The target is a DUF2218 domain-containing protein from Paracoccus, or possibly one domain of it, with the sequence: MQSSADFPTTRGAQLMQTLAKHFGHKIPVEIADDRAVISFDFGDALAETTEAGLRLQVTGKDAEAVRKLADVVESHLLRFAHREEPKPLEWTRPA

The starting design is an 83-residue minibinder with the sequence: SPERRAAIRRRLAIILSMIRNLPDDLEIFPPETEEEYRRFYEEKERELEELLEGVPEEYVPRLRALFEDRMERERRRLEEARQ

This is the structural model for those sequences.
Amino acid sequence: MQSSADFPTTRGAQLMQTLAKHFGHKIPVEIADDRAVISFDFGDALAETTEAGLRLQVTGKDAEAVRKLADVVESHLLRFAHREEPKPLEWTRPA
Amino acid sequence: SPERRAAIRRRLAIILSMIRNLPDDLEIFPPETEEEYRRFYEEKERELEELLEGVPEEYVPRLRALFEDRMERERRRLEEARQ
Repeated sequence: MQSSADFPTTRGAQLMQTLAKHFGHKIPVEIADDRAVISFDFGDALAETTEAGLRLQVTGKDAEAVRKLADVVESHLLRFAHREEPKPLEWTRPA
Repeated sequence: SPERRAAIRRRLAIILSMIRNLPDDLEIFPPETEEEYRRFYEEKERELEELLEGVPEEYVPRLRALFEDRMERERRRLEEARQ
């Protein structure tokens, strides 16, 4: 079951790296050129750079895991990007 | 100005989201000792103070109180889980 959101930013690659480094202290993170996969016990988060900024995707076993992951990822992303005065992310309905 | 008010509302939402997410952060990064908990607390306090920059001073005491109340509740919960 997955949910995704787009985050407009001029700092997509930098924010992707910041997310990856933050979680990578304690949990497995895989970094490629334009994406990072963060492997939580309760699911996976993907952060991928795009032309407009970042795409986020969370995957979990059920809707509760997906909502928890989306909330965790969004909370951290918006804090790291707070100087951009970001709006809340619009997550797709879990499917 | 409407733009300044909207920016303040968004910053407040980020702060409240941080406080709401503290239990999940502790689940992901569980402290095993009192010292690890204190370091976690200090890191989150620093993040809160950074986010409070530019927030009208009238909101600051309540936001700090919410943070402290949540951290104290999570501290008690972690102590109970160790027993």

The site is largely helical. One stretch of the target presents Lys68, Asp71, Val72, Ser75, His76, Leu78, Arg79, His82 and Arg83, followed by a loop bearing Glu85, Pro86 and Lys87. Alongside lie His22, Phe23, Lys26, Ile27, Phe40 and Phe42. The binder lays its first helix across this surface, with its second helix near the target's Arg79 and His82. All structures and outcomes described here are predictions from a structural model, plausible but untested by experiment. Each mutant is compared with the working design, the best found up to that point, which is initially the starting design.

The first mutant has serine in place of the binder's Asn21, and predicted affinity decreases sharply. Asn21, in the first helix, donates or accepts a hydrogen bond with the target's Asp71 and rests against Ser75. Serine may be too short to do the same, but the mutant cannot be placed reliably on the target, so its contacts are unknown.

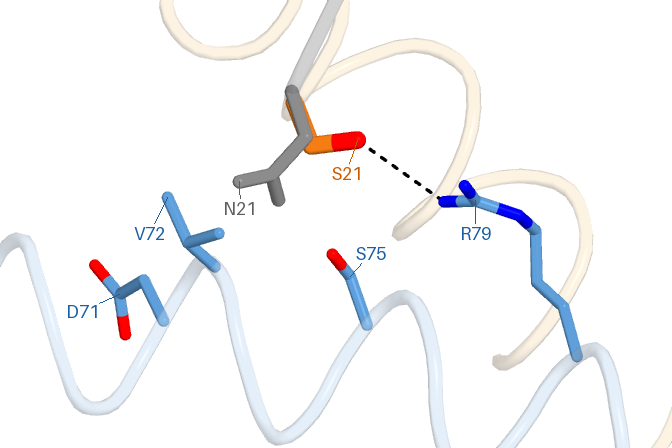
Serine in place of Asn21 near the target's Asp71, Val72, Ser75 and Arg79, with the old side chain in gray, the new one in orange and target residues in blue. Each close-up shows one of several predicted models, with close polar atoms joined by dashes; the text counts only contacts that most of the models share.

With arginine in place of Ile14, isoleucine in place of Asp24 and histidine in place of Leu51, the binder comes out far behind in the prediction. Originally, Ile14 lies against the target's Leu78, Arg79, His82 and Pro86, Leu51 against Arg79 and His82, and Asp24 against Val72. Polar replacements at 14 and 51 could spoil that packing, and arginine would bring positive charge close to Arg79. No dependable binding mode emerges, however, and no single mutation can be blamed.

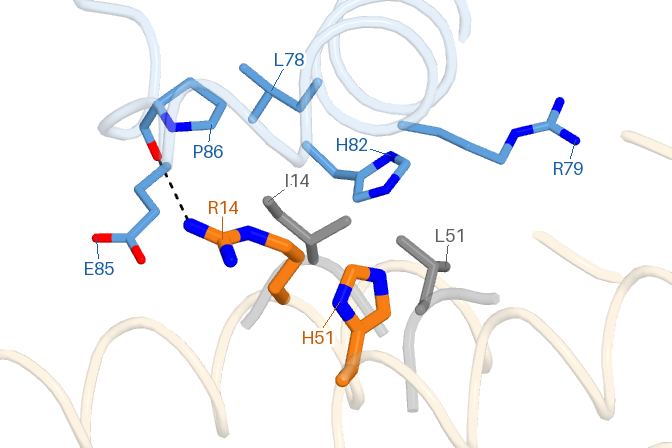
Arginine in place of Ile14 and histidine in place of Leu51, with the target's Leu78, Arg79, His82, Glu85 and Pro86.

The next mutant combines glutamine in place of Arg11, alanine in place of Asp25 and threonine in place of Lys44, and the modelled interaction gets weaker. Gln11 hydrogen-bonds to the target's His82 but lacks arginine's salt bridge to Glu85. Ala25 gives up both a hydrogen bond to the target's His76 and a salt bridge to Arg79, while Thr44 makes no lasting contact. Neighbouring contacts also shift. The lost charge pairs are a plausible cause, although the three mutations cannot be separated here.

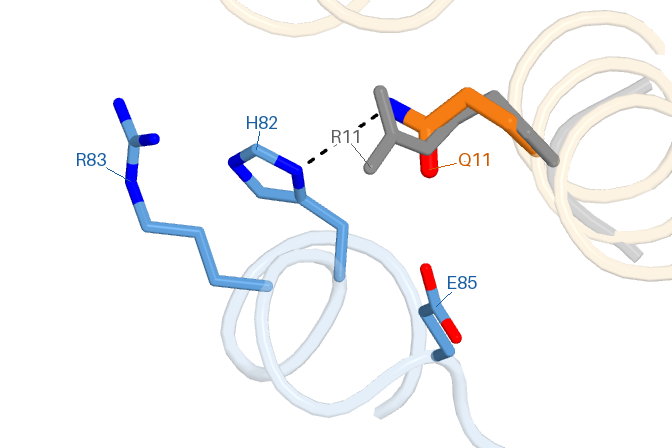
Glutamine in place of Arg11, with the target's His82, Arg83 and Glu85.

Isoleucine in place of Asp24, now on its own, is predicted to stabilize the complex. The aspartate touches the target's hydrophobic Val72 while sitting close to the like charge of Asp71. Isoleucine removes that repulsion and packs against both Val72 and Lys68, whose long side chain offers a nonpolar surface. Both effects probably help, and the earlier setback involving this mutation more likely arose from the changes at 14 and 51. This mutant becomes the working design.

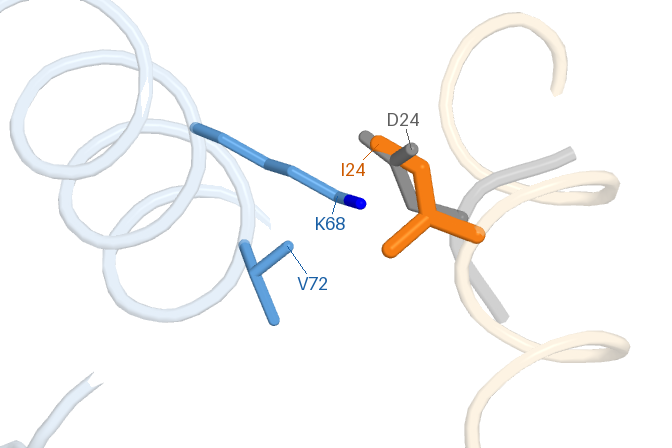
Isoleucine in place of Asp24, with the target's Lys68 and Val72.

Methionine in place of Arg11 decreases predicted affinity. In the working design, this first-helix arginine leans on the target's His82, hydrogen-bonds to its backbone and pairs with Glu85. Methionine preserves only the packing on His82, which suggests that a long, flexible side chain is not enough without the polar tip.

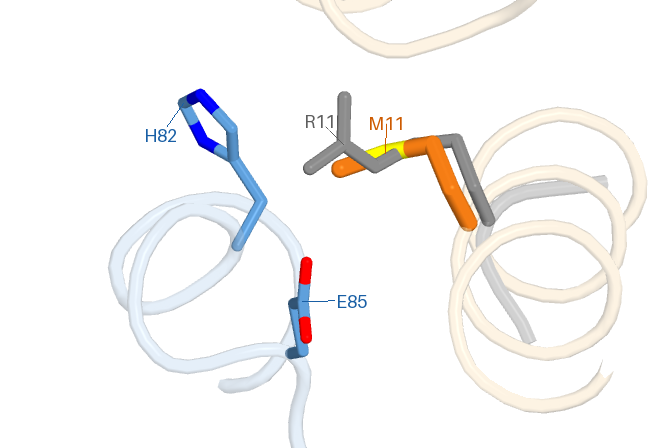
Methionine in place of Arg11, with the target's His82 and Glu85.

A mutant with phenylalanine in place of Arg11 comes out behind in the prediction. The ring touches the target's His82 and Glu85 but supplies neither the backbone hydrogen bond nor the salt bridge. As with methionine, nonpolar contact appears to be a poor substitute, and Arg11 stays.

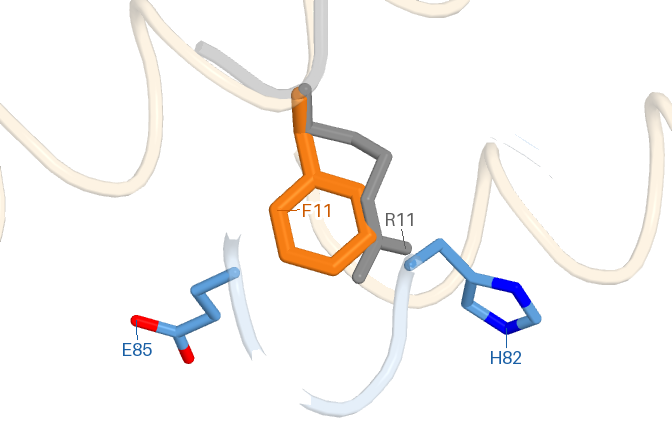
Phenylalanine in place of Arg11, with the target's His82 and Glu85.

Together, valine in place of Ile14, isoleucine in place of Glu36 and proline in place of Glu43 are predicted to destabilize the complex severely, leaving no credible bound arrangement. Valine has less bulk to offer the target's Leu78, Arg79 and Pro86. The two glutamates only graze the target, at Lys26 and His22 respectively, but both belong to the binder's second helix, which a proline could disrupt. Either lost packing or a disturbed fold might be responsible.

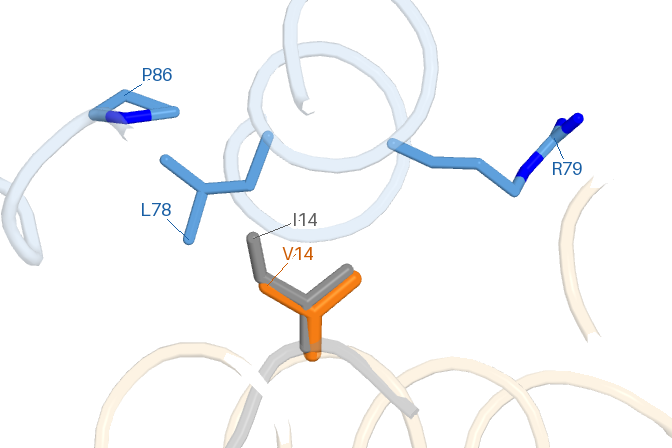
Valine in place of Ile14, with the target's Leu78, Arg79 and Pro86.

When the binder carries glutamate in place of Arg10, the modelled interaction gets weaker. Arg10 hydrogen-bonds to the backbone of the target's Glu85 and lies along Lys87. Glutamate forms a salt bridge with Lys87, but the backbone bond disappears, as does the neighbouring bridge from the binder's Arg11 to Glu85. The new charge pair apparently does not repay those losses.

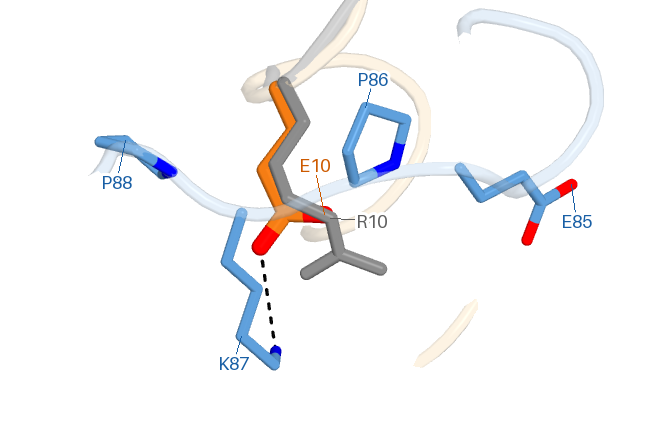
Glutamate in place of Arg10, with the target's Glu85, Pro86, Lys87 and Pro88.

Lysine in place of Arg11, phenylalanine in place of Arg20 and alanine in place of Ile24 produce a large decrease in predicted affinity. The model finds no trustworthy placement, so only the former contacts offer clues. Lysine keeps the charge but has less hydrogen-bonding capacity than arginine, phenylalanine cannot reproduce Arg20's salt bridge to the target's Asp71, and alanine offers little to Lys68 and Val72. Their individual shares are unknown.

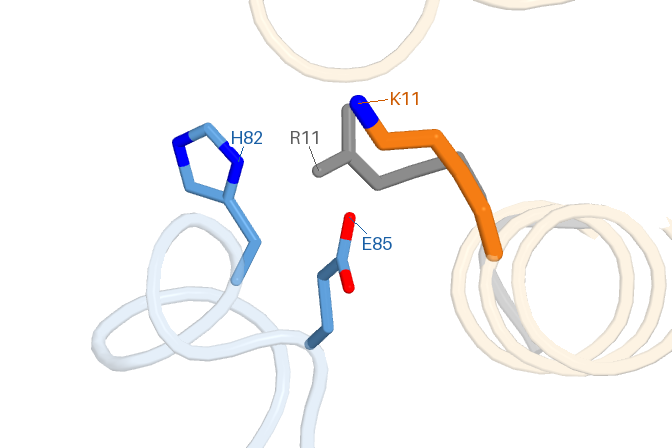
Lysine in place of Arg11, with the target's His82 and Glu85.

A mutant bearing aspartate in place of Ala13, arginine in place of Pro30 and isoleucine in place of the binder's Leu78 comes out ahead in the prediction. None of the original residues holds a steady contact with the target, and of the replacements only Arg30, in the loop after the first helix, brushes the target's Lys26. The contacts do not explain the gain, nor can it be assigned to one mutation. All three enter the working design.

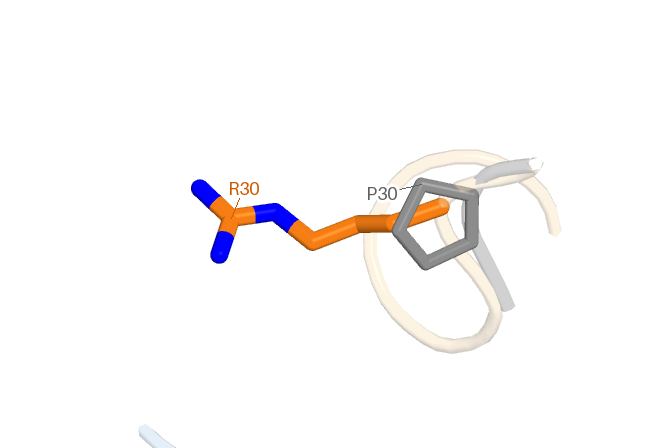
Arginine in place of Pro30, with no target residue near enough to be drawn.

Arginine in place of the binder's Glu68 leaves predicted affinity essentially unchanged. Neither side chain engages the target from this position in the third helix, which probably explains why a charge reversal is tolerated. The mutation is not kept.

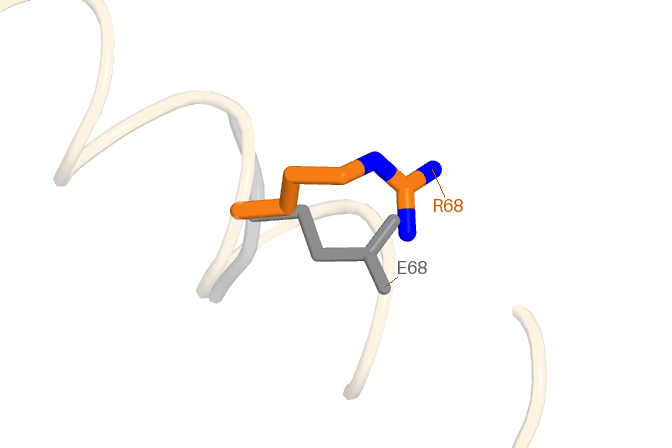
Arginine in place of the binder's Glu68, with no target residue within drawing range.

With tyrosine in place of the binder's Arg75, the modelled interaction stays about the same. This third-helix position has no persistent contact with the target before or after, so the aromatic ring has no evident partner there. The working design retains arginine.

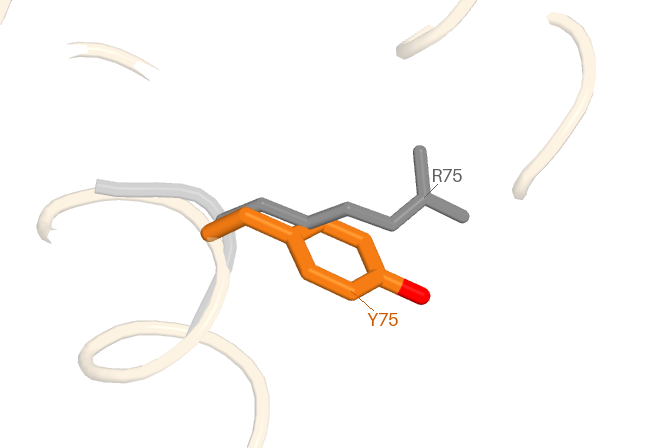
Tyrosine in place of the binder's Arg75, with no target residue close enough to show.

Glutamine in place of Glu50 comes out roughly level in the prediction. From the second helix, Glu50 packs against the target's His82 and forms a salt bridge with Arg83, whereas glutamine only skims His82. The bridge thus seems to contribute little, perhaps because water competes well for charges at the edge of an interface. Glu50 remains.

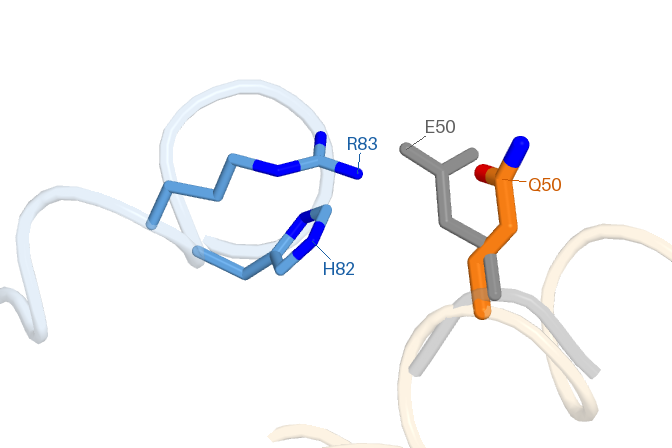
Glutamine in place of Glu50, with the target's His82 and Arg83.

For threonine in place of Lys44 alone, predicted affinity increases. The lysine, in the second helix, holds a positive charge near the target's Arg79. Threonine makes no steady contact, and the binder even loses the packing of Glu50 on His82 and Leu51 on Arg79, so relief of repulsion is the likeliest explanation. This also points to positions 11 and 25 as the trouble in the earlier triple mutant containing Thr44. The threonine is carried forward.

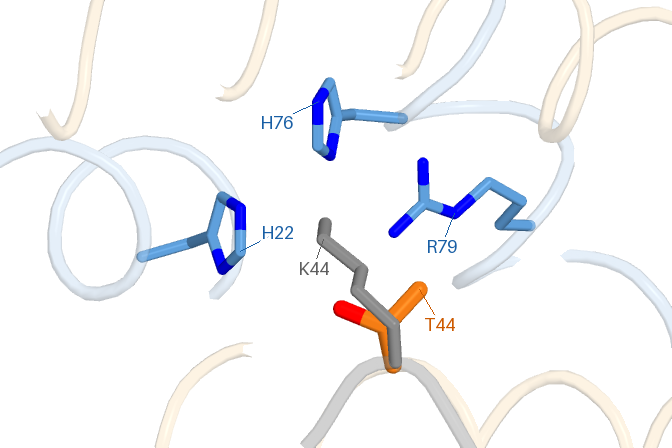
Threonine in place of Lys44, with the target's His22, His76 and Arg79.

Leucine in place of Asp25 makes the modelled interaction much weaker. It packs against the target's His76 but can neither hydrogen-bond to it nor pair with Arg79, as aspartate does. The salt bridge from the binder's Glu27 to the target's Lys68 is also lost, and contacts regained by the binder's Asn21, Glu50 and Leu51 do not compensate. Unlike position 24 next door, this position appears to need polar chemistry.

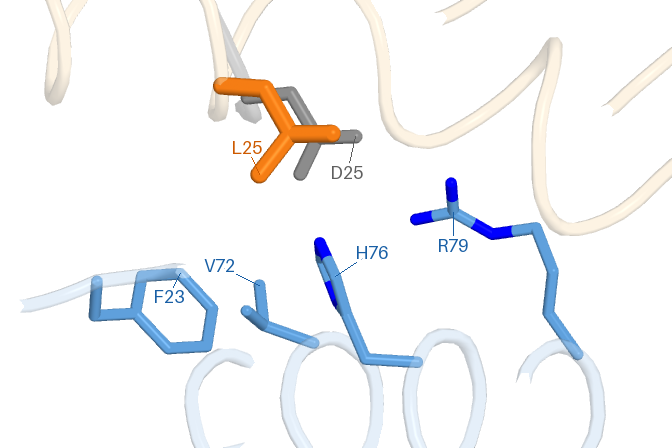
Leucine in place of Asp25, with the target's Phe23, Val72, His76 and Arg79.

Glutamate in place of Asp25 is predicted to destabilize the complex. It keeps the bonds to the target's His76 and Arg79 and adds a hydrogen bond to His22, while elsewhere some contacts are gained and the binder's Ile28 loses touch with the target's Phe42. The contacts give no clear reason for the decline. The longer side chain may be costlier to hold still or may nudge the helix, so length seems to matter as well as charge.

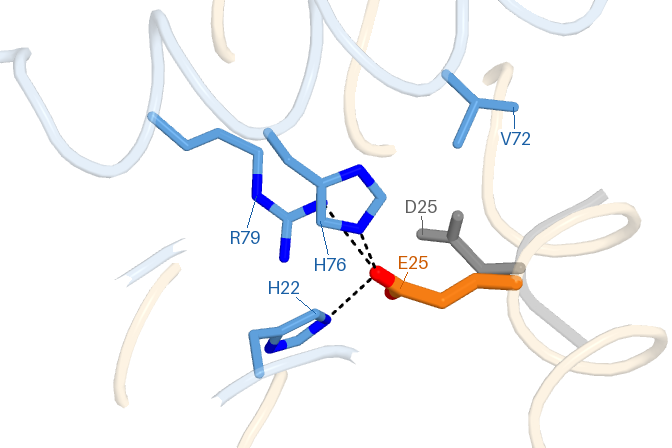
Glutamate in place of Asp25, with the target's His22, Val72, His76 and Arg79.

The best design overall is the working design that acquired Thr44, and it also carries Asp13, Ile24, Arg30 and Ile78. It comes out far ahead of the starting design in the prediction, with a confidently modelled interface. Its sequence is: SPERRAAIRRRLDIILSMIRNLPIDLEIFRPETEEEYRRFYEETERELEELLEGVPEEYVPRLRALFEDRMERERRRIEEARQ

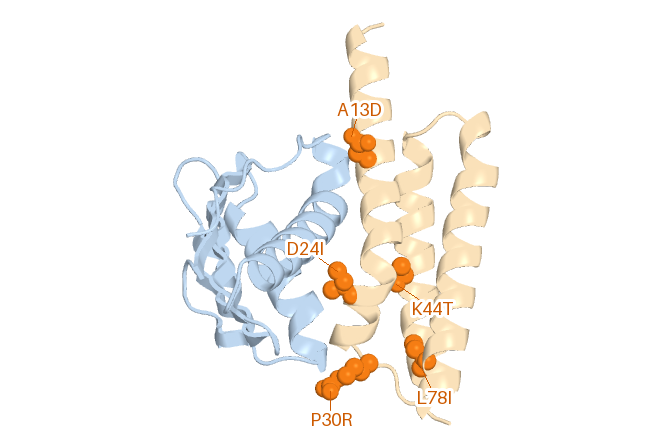
The final complex, with the target in pale blue, the binder in pale orange and side chains that differ from the start as orange spheres.

Against this target, the predictions favor a first helix that combines hydrophobic packing with well-placed polar groups. The binder's Ile14 covers the target's Leu78, Arg79 and Pro86, supported by Met18 on Arg79 and by Leu51, from the second helix, on His82. Further along, the binder's Ile24 meets Lys68 and Val72, while Ile28 and Phe29 occupy the largely nonpolar patch around the target's Phe23, although these last two were never varied. Position 25 prefers the short carboxylate of aspartate for the target's His76 and Arg79, and the binder's Glu27 and Glu47 pair with Lys68 and Arg79 respectively. Arginine is favored at 10 and 11, beside the target's Lys87 and His82, and asparagine over serine at 21, even though some of their polar contacts do not persist in the final model.

The predictions argue against placing like charges near the target's Asp71 or Arg79, exchanging the polar groups at 11 and 25 for nonpolar bulk, or lengthening the acid at 25. A salt bridge is not valuable in itself, since one gained at position 10 accompanies a decline and one lost at 50 makes little difference. The gains that can be traced to single mutations, at 24 and 44, both remove a charge that faces its like on the target.